The surface this binder covers is a patch of mostly nonpolar strand residues, bordered by loops that carry several arginines and a few acidic side chains. It belongs to a YbaK/aminoacyl-tRNA synthetase-associated domain-containing protein, and the binder is a helical miniprotein of 70 residues. Every structure and binding effect described here is computed, with nothing measured.

The target sequence is: MTQAIEETVRRRLEQLGVEHQLIPCDPELADTAAFCAAYGYALEDSANTILVVGKSTPPRYAVCVVLAVNRLDVNRVVRDRLGVRRASFASAEETSDLAGMMLGGVTVFGLPPGLPVWVDARVMERERIVLGGGSRSVKVEASPAILRAIPGVEVVEGLAR

The binder starts as: MTRRQRRQRRRVIRYLERVSRDLLEAFPAHREEIEALFDFLIDVVRSLDLTDDEYDEVIDEANDLWLKLN

Folding the sequences together gives this model.
């Protein structure tokens, strides 16, 4: 399971044709703070990928990319953009069902079609970022320009606080 | 306590329990931190009559740990 997702992400990154590095990591150090401390990255350059869900019938989902030092505005900005009265983080089960990924390894690379992807504008201000790699065993390092290479990605002002 | 307040309390407790469970499964190395925070937050919600702002603060604390680890 983990290996299949990693290969899917690697192939999608190659298809994008944008310079990147795959950074192997210890799965026990995959959380943002542990990874940055152990592997020498600044939290200001870690871009977290978060699946969110809005209460509706059927549920409405989106993927948000925000810097680790910022706080995704789920209960206002995300809620309003989804057009729902309440939004939250998607559960581990929803994340697995929709994307085939585990918490701590979520990435924008290899998502199923039809999921909106919103990137906080401050992510695009970084020179290099580190992102999830689809599993807890790998991260992706690249310029934030790689996010614009993903079809349909939208950069959002004020997605995070 | 009104009917709206009871419903809100139950909803927040269910959210805290789900988030705690997901984080414990995904990040077992952080077990002590997760348990300490969520045990505290759940106890506060169960034990006190919170205002809407205080519920928002509880949710924010839970969300902060989610964002820190994810």
């Amino acid at each position: 399971m983990t290996q299949a997702i990693e290969e899917t992400v690697r192939r999608r990154l190659e298809q994008l044709g944008v310079e990147h590095q795959l950074i192997p990591c210890d799965p026990e150090l995959a959380d943002t703070a542990a990874f940055c401390a152990a592997y020498g990255y600044a939290l200001e350059d870690s871009a977290n990928t978060i699946l969110v869900v809005g209460k509706s019938t059927p549920p409405r989902y989106a993927v948000c990319v925000v810097l680790a030092v910022n706080r995704l505005d789920v209960n206002r900005v995300v809620r309003d953009r989804l057009g729902v009265r309440r939004a939250s983080f998607a559960s581990a089960e929803e994340t697995s069902d929709l994307a085939g990924m585990m918490l701590g390894g979520v990435t924008v690379f290899g998502l199923p079609p039809g999921l909106p992807v919103w990137v906080d504008a401050r992510v695009m201000e970084r020179e290099r970022i580190v992102l999830g790699g689809g599993s807890r065993s790998v991260k992706v390092e690249a310029s934030p320009a790689i996010l614009r290479a993903i079809p349909g990605v939208e950069v959002v002002e004020g997605l995070a606080r | 306590m009104t009917r709206r307040q009871r419903r809100q309390r139950r909803r927040v407790i269910r959210y805290l329990e789900r988030v705690s469970r997901d984080l414990l499964e995904a990040f077992p190395a952080h077990r002590e931190e997760i348990e300490a925070l969520f045990d505290f937050l759940i106890d506060v919600v169960r034990s006190l009559d919170l205002t809407d702002d205080e519920y928002d603060e509880v949710i924010d604390e839970a969300n902060d740990l989610w964002l820190k680890l994810n």

At the start, the binder's first helix runs along target residues R86 to A92, the following loop lies by target D31 and L103, and the third helix covers target I50, R71 and F89.

Is L67M a substitution we would regret ordering? No, predicted binding improves greatly. In the third helix, leucine rests on target I50, R71 and F89. Methionine keeps I50 and F89 and lies against N48 and V66, so its longer, flexible chain probably fits this patch better. L67M is carried forward.

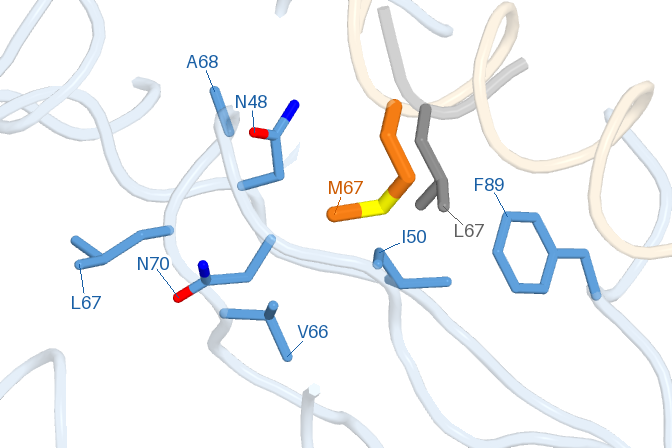
L67M, with the old side chain in gray, the new one in orange, and target residues including N48, I50, V66 and F89 in blue. The close-ups each come from a single predicted structure, whose polar contacts are dashed; the text follows the consensus of the predictions, so the two can differ.

Does K68A help, hurt or make no difference? It is predicted to hurt. This third-helix lysine leans on target A33, whereas alanine only grazes T32 and A33. Binder D60 and E61 also lose their salt bridges to target R71, suggesting that the effect spreads along the helix.

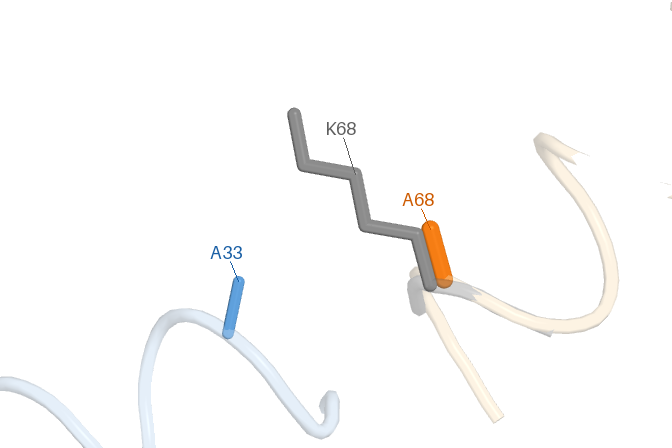
K68A beside target A33.

Compared with the best design so far, does a version with D22W, F27Y and D56Y bind better? No, predicted binding declines sharply. Before, D22 in the first helix hydrogen-bonds to the backbone of target A92, loop residue F27 covers target D31, L103, G104 and R136, and D56 in the third helix meets target N75. The variant cannot be placed reliably on the target. All the replacements are bulkier, but none can be singled out.

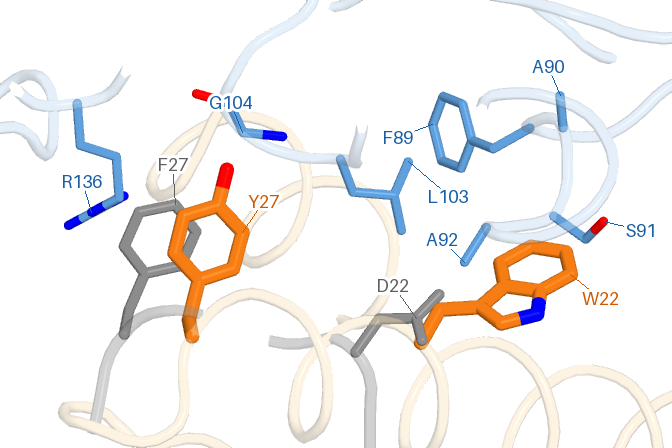
F27Y and D22W, with target A92, L103, G104 and R136.

Is Y15K predicted to strengthen or weaken binding? To weaken it, by a lot. The first-helix tyrosine lies against target S88, while lysine scarcely reaches A87 and S88. A flexible, charged chain seems a poor substitute for a flat ring over this strand.

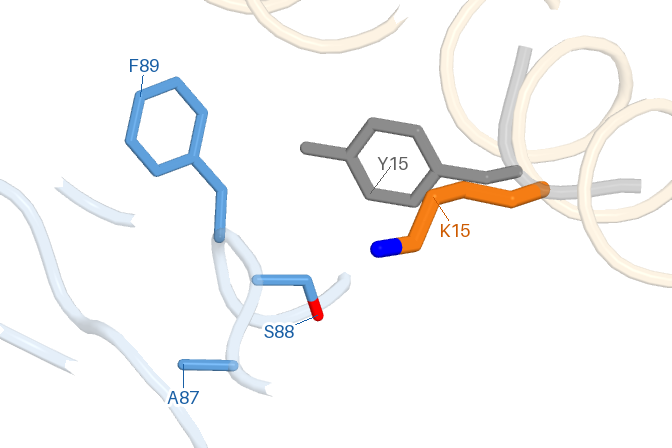
Y15K beside target A87, S88 and F89.

Would W66Y make the binder better? Probably not; predicted binding looks unchanged. Either ring at this third-helix position covers target I50, F89 and L103, which may be why the smaller one suffices. Tryptophan stays.

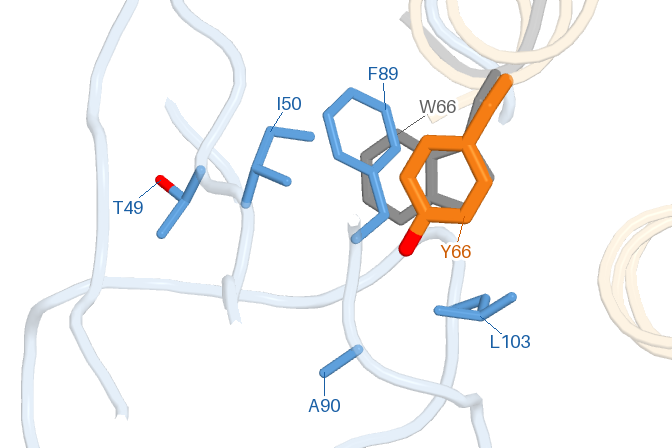
W66Y among target I50, F89 and L103.

Would we regret ordering L69E? Probably; modelled binding gets worse. At the end of the third helix, L69 shares a backbone hydrogen bond with target T32. Glutamate loses that bond and brings a negative charge close to target D31, where repulsion is likely.

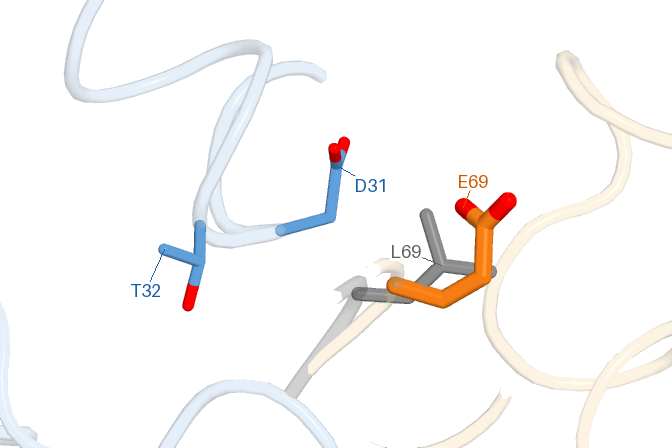
L69E beside target D31 and T32.

How should we rate F27E: helpful, harmful or neutral? Harmful, by the prediction. Glutamate gains a salt bridge to target R136, but gives up the ring's contact with target L103 and G104 and sits near the like charge of D31. The new ion pair apparently cannot cover those costs.

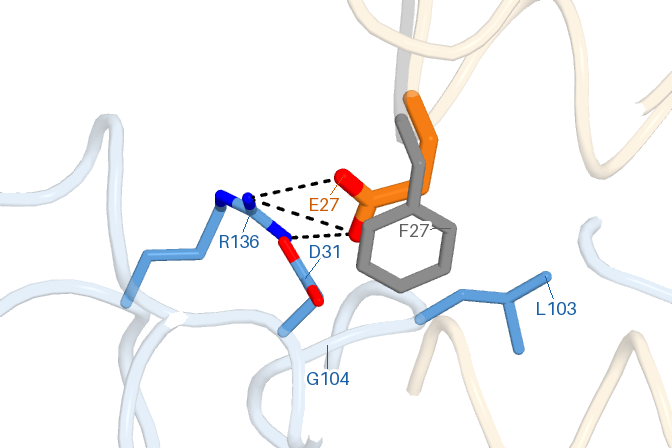
F27E with target D31, L103, G104 and R136.

Do R11I, D60L and L69N together improve on the best design so far? No, computed binding falls steeply. In the first helix, I11 escapes the like charge of target R86 but also loses contact with it. In the third, L60 touches target R71 and D73, without the aspartate's salt bridges to R71 and R161 or its hydrogen bond to N75. N69 loses the backbone bond to target T32. This round cannot divide the blame.

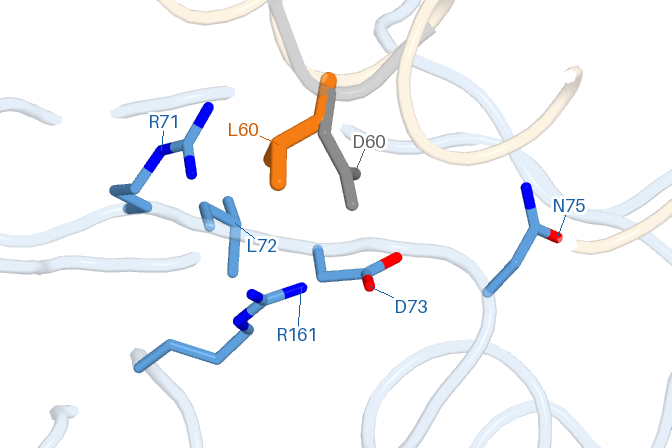
D60L with target R71, D73, N75 and R161.

Should R18T strengthen or weaken binding? Neither; the prediction stays about the same. From the first helix, arginine hydrogen-bonds to the backbone of target F89 and A90 and rests on S91, while threonine only brushes S91. Those bonds seem to add little net benefit, as does the salt bridge from binder E61 to target R71, which also disappears. Arginine is retained.

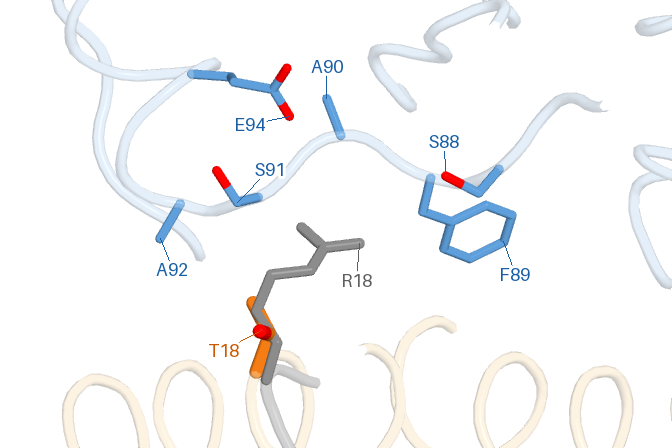
R18T near target F89, A90 and S91.

Would A29K give us a better binder? Probably, yes; predicted binding improves. The loop alanine has no lasting contact with the target, but lysine reaches the backbone of target E28 and forms a hydrogen bond. Its positive charge may also suit this acidic edge. A29K joins L67M.

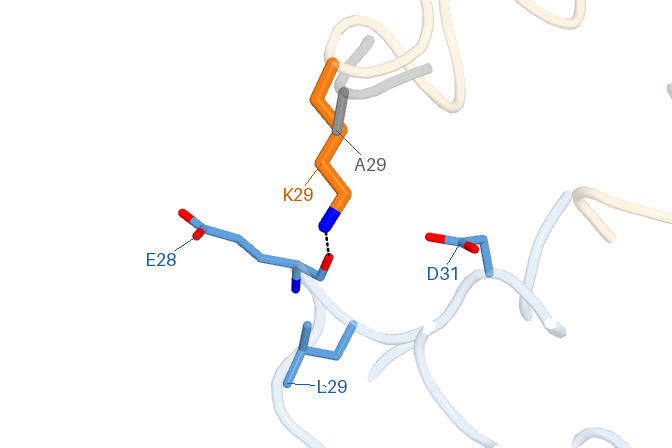
A29K beside target E28, L29 and D31.

Would ordering R4H, I59T and N70L together be cause for regret? No, binding is predicted to improve. Position 4, in the first helix, makes no steady contact either way. In the third helix, T59 hydrogen-bonds to target N75, which isoleucine only skimmed. At the binder's tip, L70 trades hydrogen bonds with target N48 and G104 for packing against N48 and I50. Binder Q8 also gains a bond to target R86. No single substitution can claim the credit, and all three are kept.

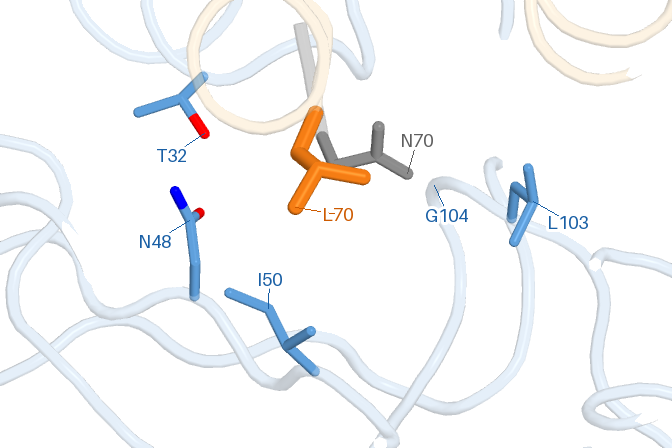
N70L among target T32, N48, I50 and G104.

Do D64Q, W66R and L70I together help, hurt or change nothing? They hurt predicted binding. In the third helix, Q64 loses the salt bridge to target R161. R66 still touches target F89 and L103 and bonds to the A90 backbone, but places a charge on a nonpolar surface. I70 loses target T32 and I50, lying against N48 and G104. Any of these could contribute.

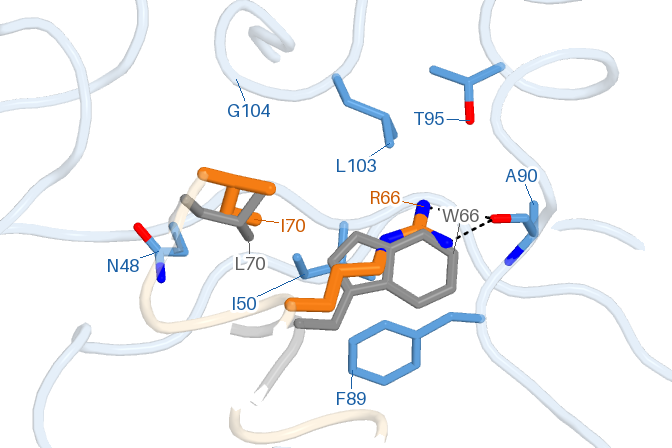
L70I and W66R, with target N48, I50, F89, A90 and L103.

Set against the best design so far, is binding improved by R11Y, D60M and N63S? No, it is predicted to decline. Y11 still lies on target R86, and S63 in the third helix still meets target F89. M60 touches target R71 and N75 but gives up the hydrogen bond to N75 and the salt bridges that aspartate now makes with R76 and R161. That is the clearest change, though it is not isolated.

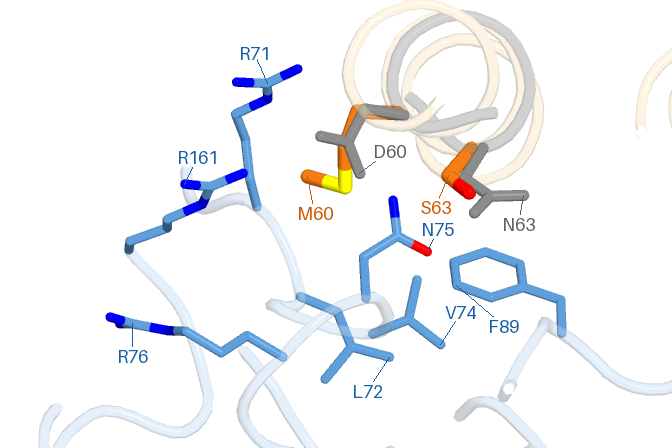
D60M and N63S, with target R71, N75, R76, F89 and R161.

Is the variant with F27I, D60E and M67H expected to bind more strongly or more weakly? More weakly, the prediction says. I27 loses touch with target L103 and G104, and E60 keeps target R161 but loses N75 and R76. H67 forms hydrogen bonds to target N48 and the backbone of target L67, N70 and L72, while leaving F89. Added hydrogen bonds evidently do not guarantee a better overall result.

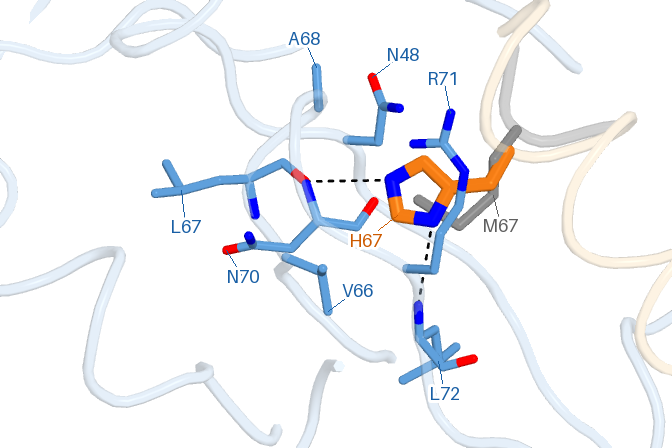
M67H among target N48, V66, L67, N70 and L72.

Would R18K, D60P and L69V make the binder better? Probably not; predicted binding looks far worse. K18 hardly reaches target S91, V69 has no stable contact, and P60 loses the bonds to target N75, R76 and R161. Proline also lacks the backbone NH that a helix relies on, so it may distort the third helix, though its share of the damage is unknown.

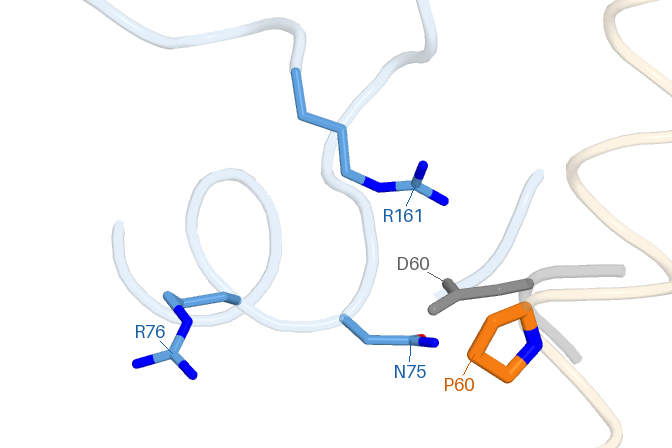
D60P near target N75, R76 and R161.

Is Y15F an order we would regret? Probably; computed binding gets worse. Without the hydroxyl, the ring makes only glancing contact with target S88. Binder Q8 lets go of target R86, and binder R18 of target F89 and S91. Tyrosine may help seat the first helix, although no bond from its hydroxyl appears that would explain this.

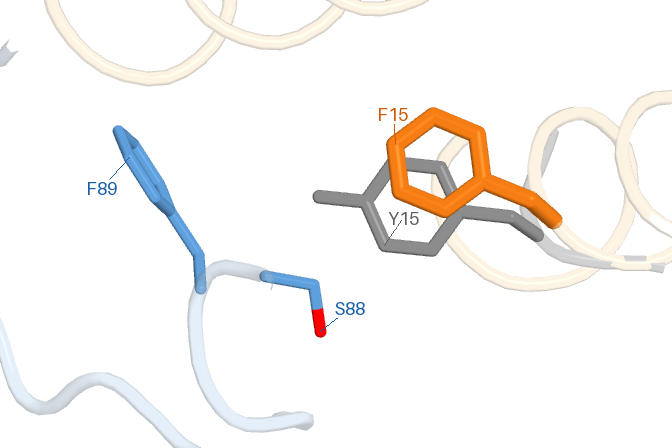
Y15F beside target S88 and F89.

Is L70N helpful, harmful or neutral? Neutral, as modelled. Restoring asparagine exchanges packing on target N48 and I50 for the earlier hydrogen bonds to N48 and G104. Leucine stays, but it probably does not account for the gain in the round that introduced it. I59T is the likelier source, though it has not been separated from R4H.

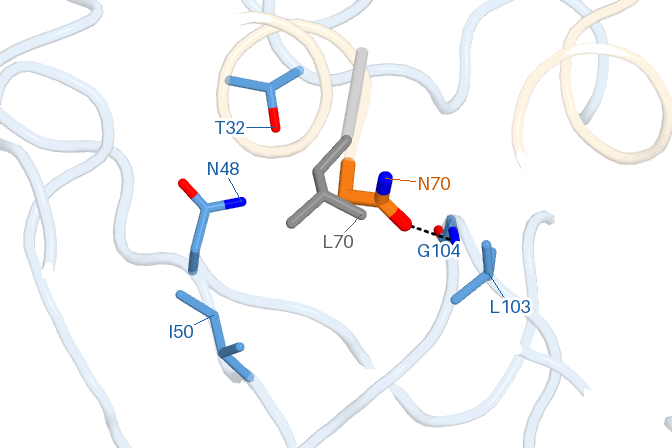
L70N among target T32, N48, I50 and G104.

Does D60H improve binding over the best design so far? No, predicted binding is on a par. Histidine loses the salt bridges to target R76 and R161, but keeps a hydrogen bond to N75 and rests against R71 and N75. Binder E57 gains a salt bridge to target R71, which may compensate. A negative charge at position 60 thus seems dispensable, though aspartate is retained.

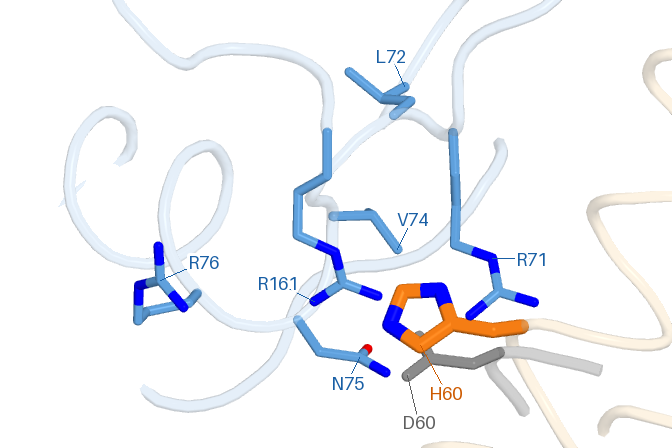
D60H with target R71, N75, R76 and R161.

The best design overall carries R4H, A29K, I59T, L67M and N70L, and is predicted to bind far better than the start, with a confidently modelled interface. Its sequence is: MTRHQRRQRRRVIRYLERVSRDLLEAFPKHREEIEALFDFLIDVVRSLDLTDDEYDEVTDEANDLWMKLL

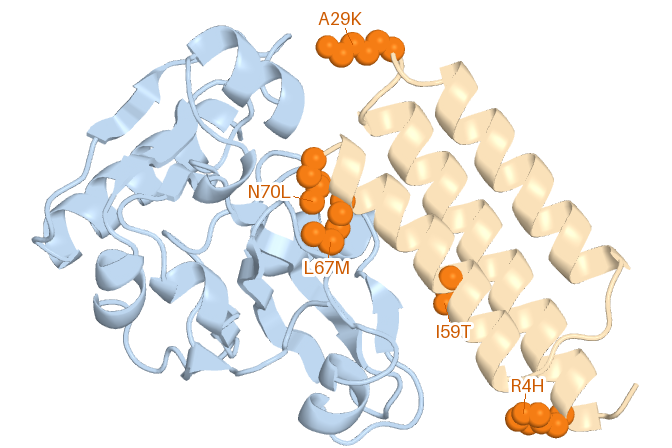
The whole final complex, with the target in pale blue, the binder in pale orange and the side chains that differ from the start as orange spheres.

What, then, does this target want from a binder? The predictions favor methionine at binder position 67, against target N48, I50 and F89, with tryptophan or tyrosine beside it at 66. They favor tyrosine at 15 over target S88, phenylalanine at 27 over target L103 and G104, and lysines at 29 and 68 near the target's E28 to A33 stretch. Side chains at 59 and 60 that hydrogen-bond to target N75 also seem preferred, although most of that evidence comes from combined substitutions. Binder position 18 accepts arginine or threonine, and 70 accepts leucine or asparagine.

The predictions argue against glutamate at binder positions 27 or 69, close to target D31, against lysine or phenylalanine at 15, and against trimming 68 to alanine. Less certainly, they disfavor proline within the third helix and charged or strongly polar side chains at 66 and 67, where the binder covers the target's nonpolar patch.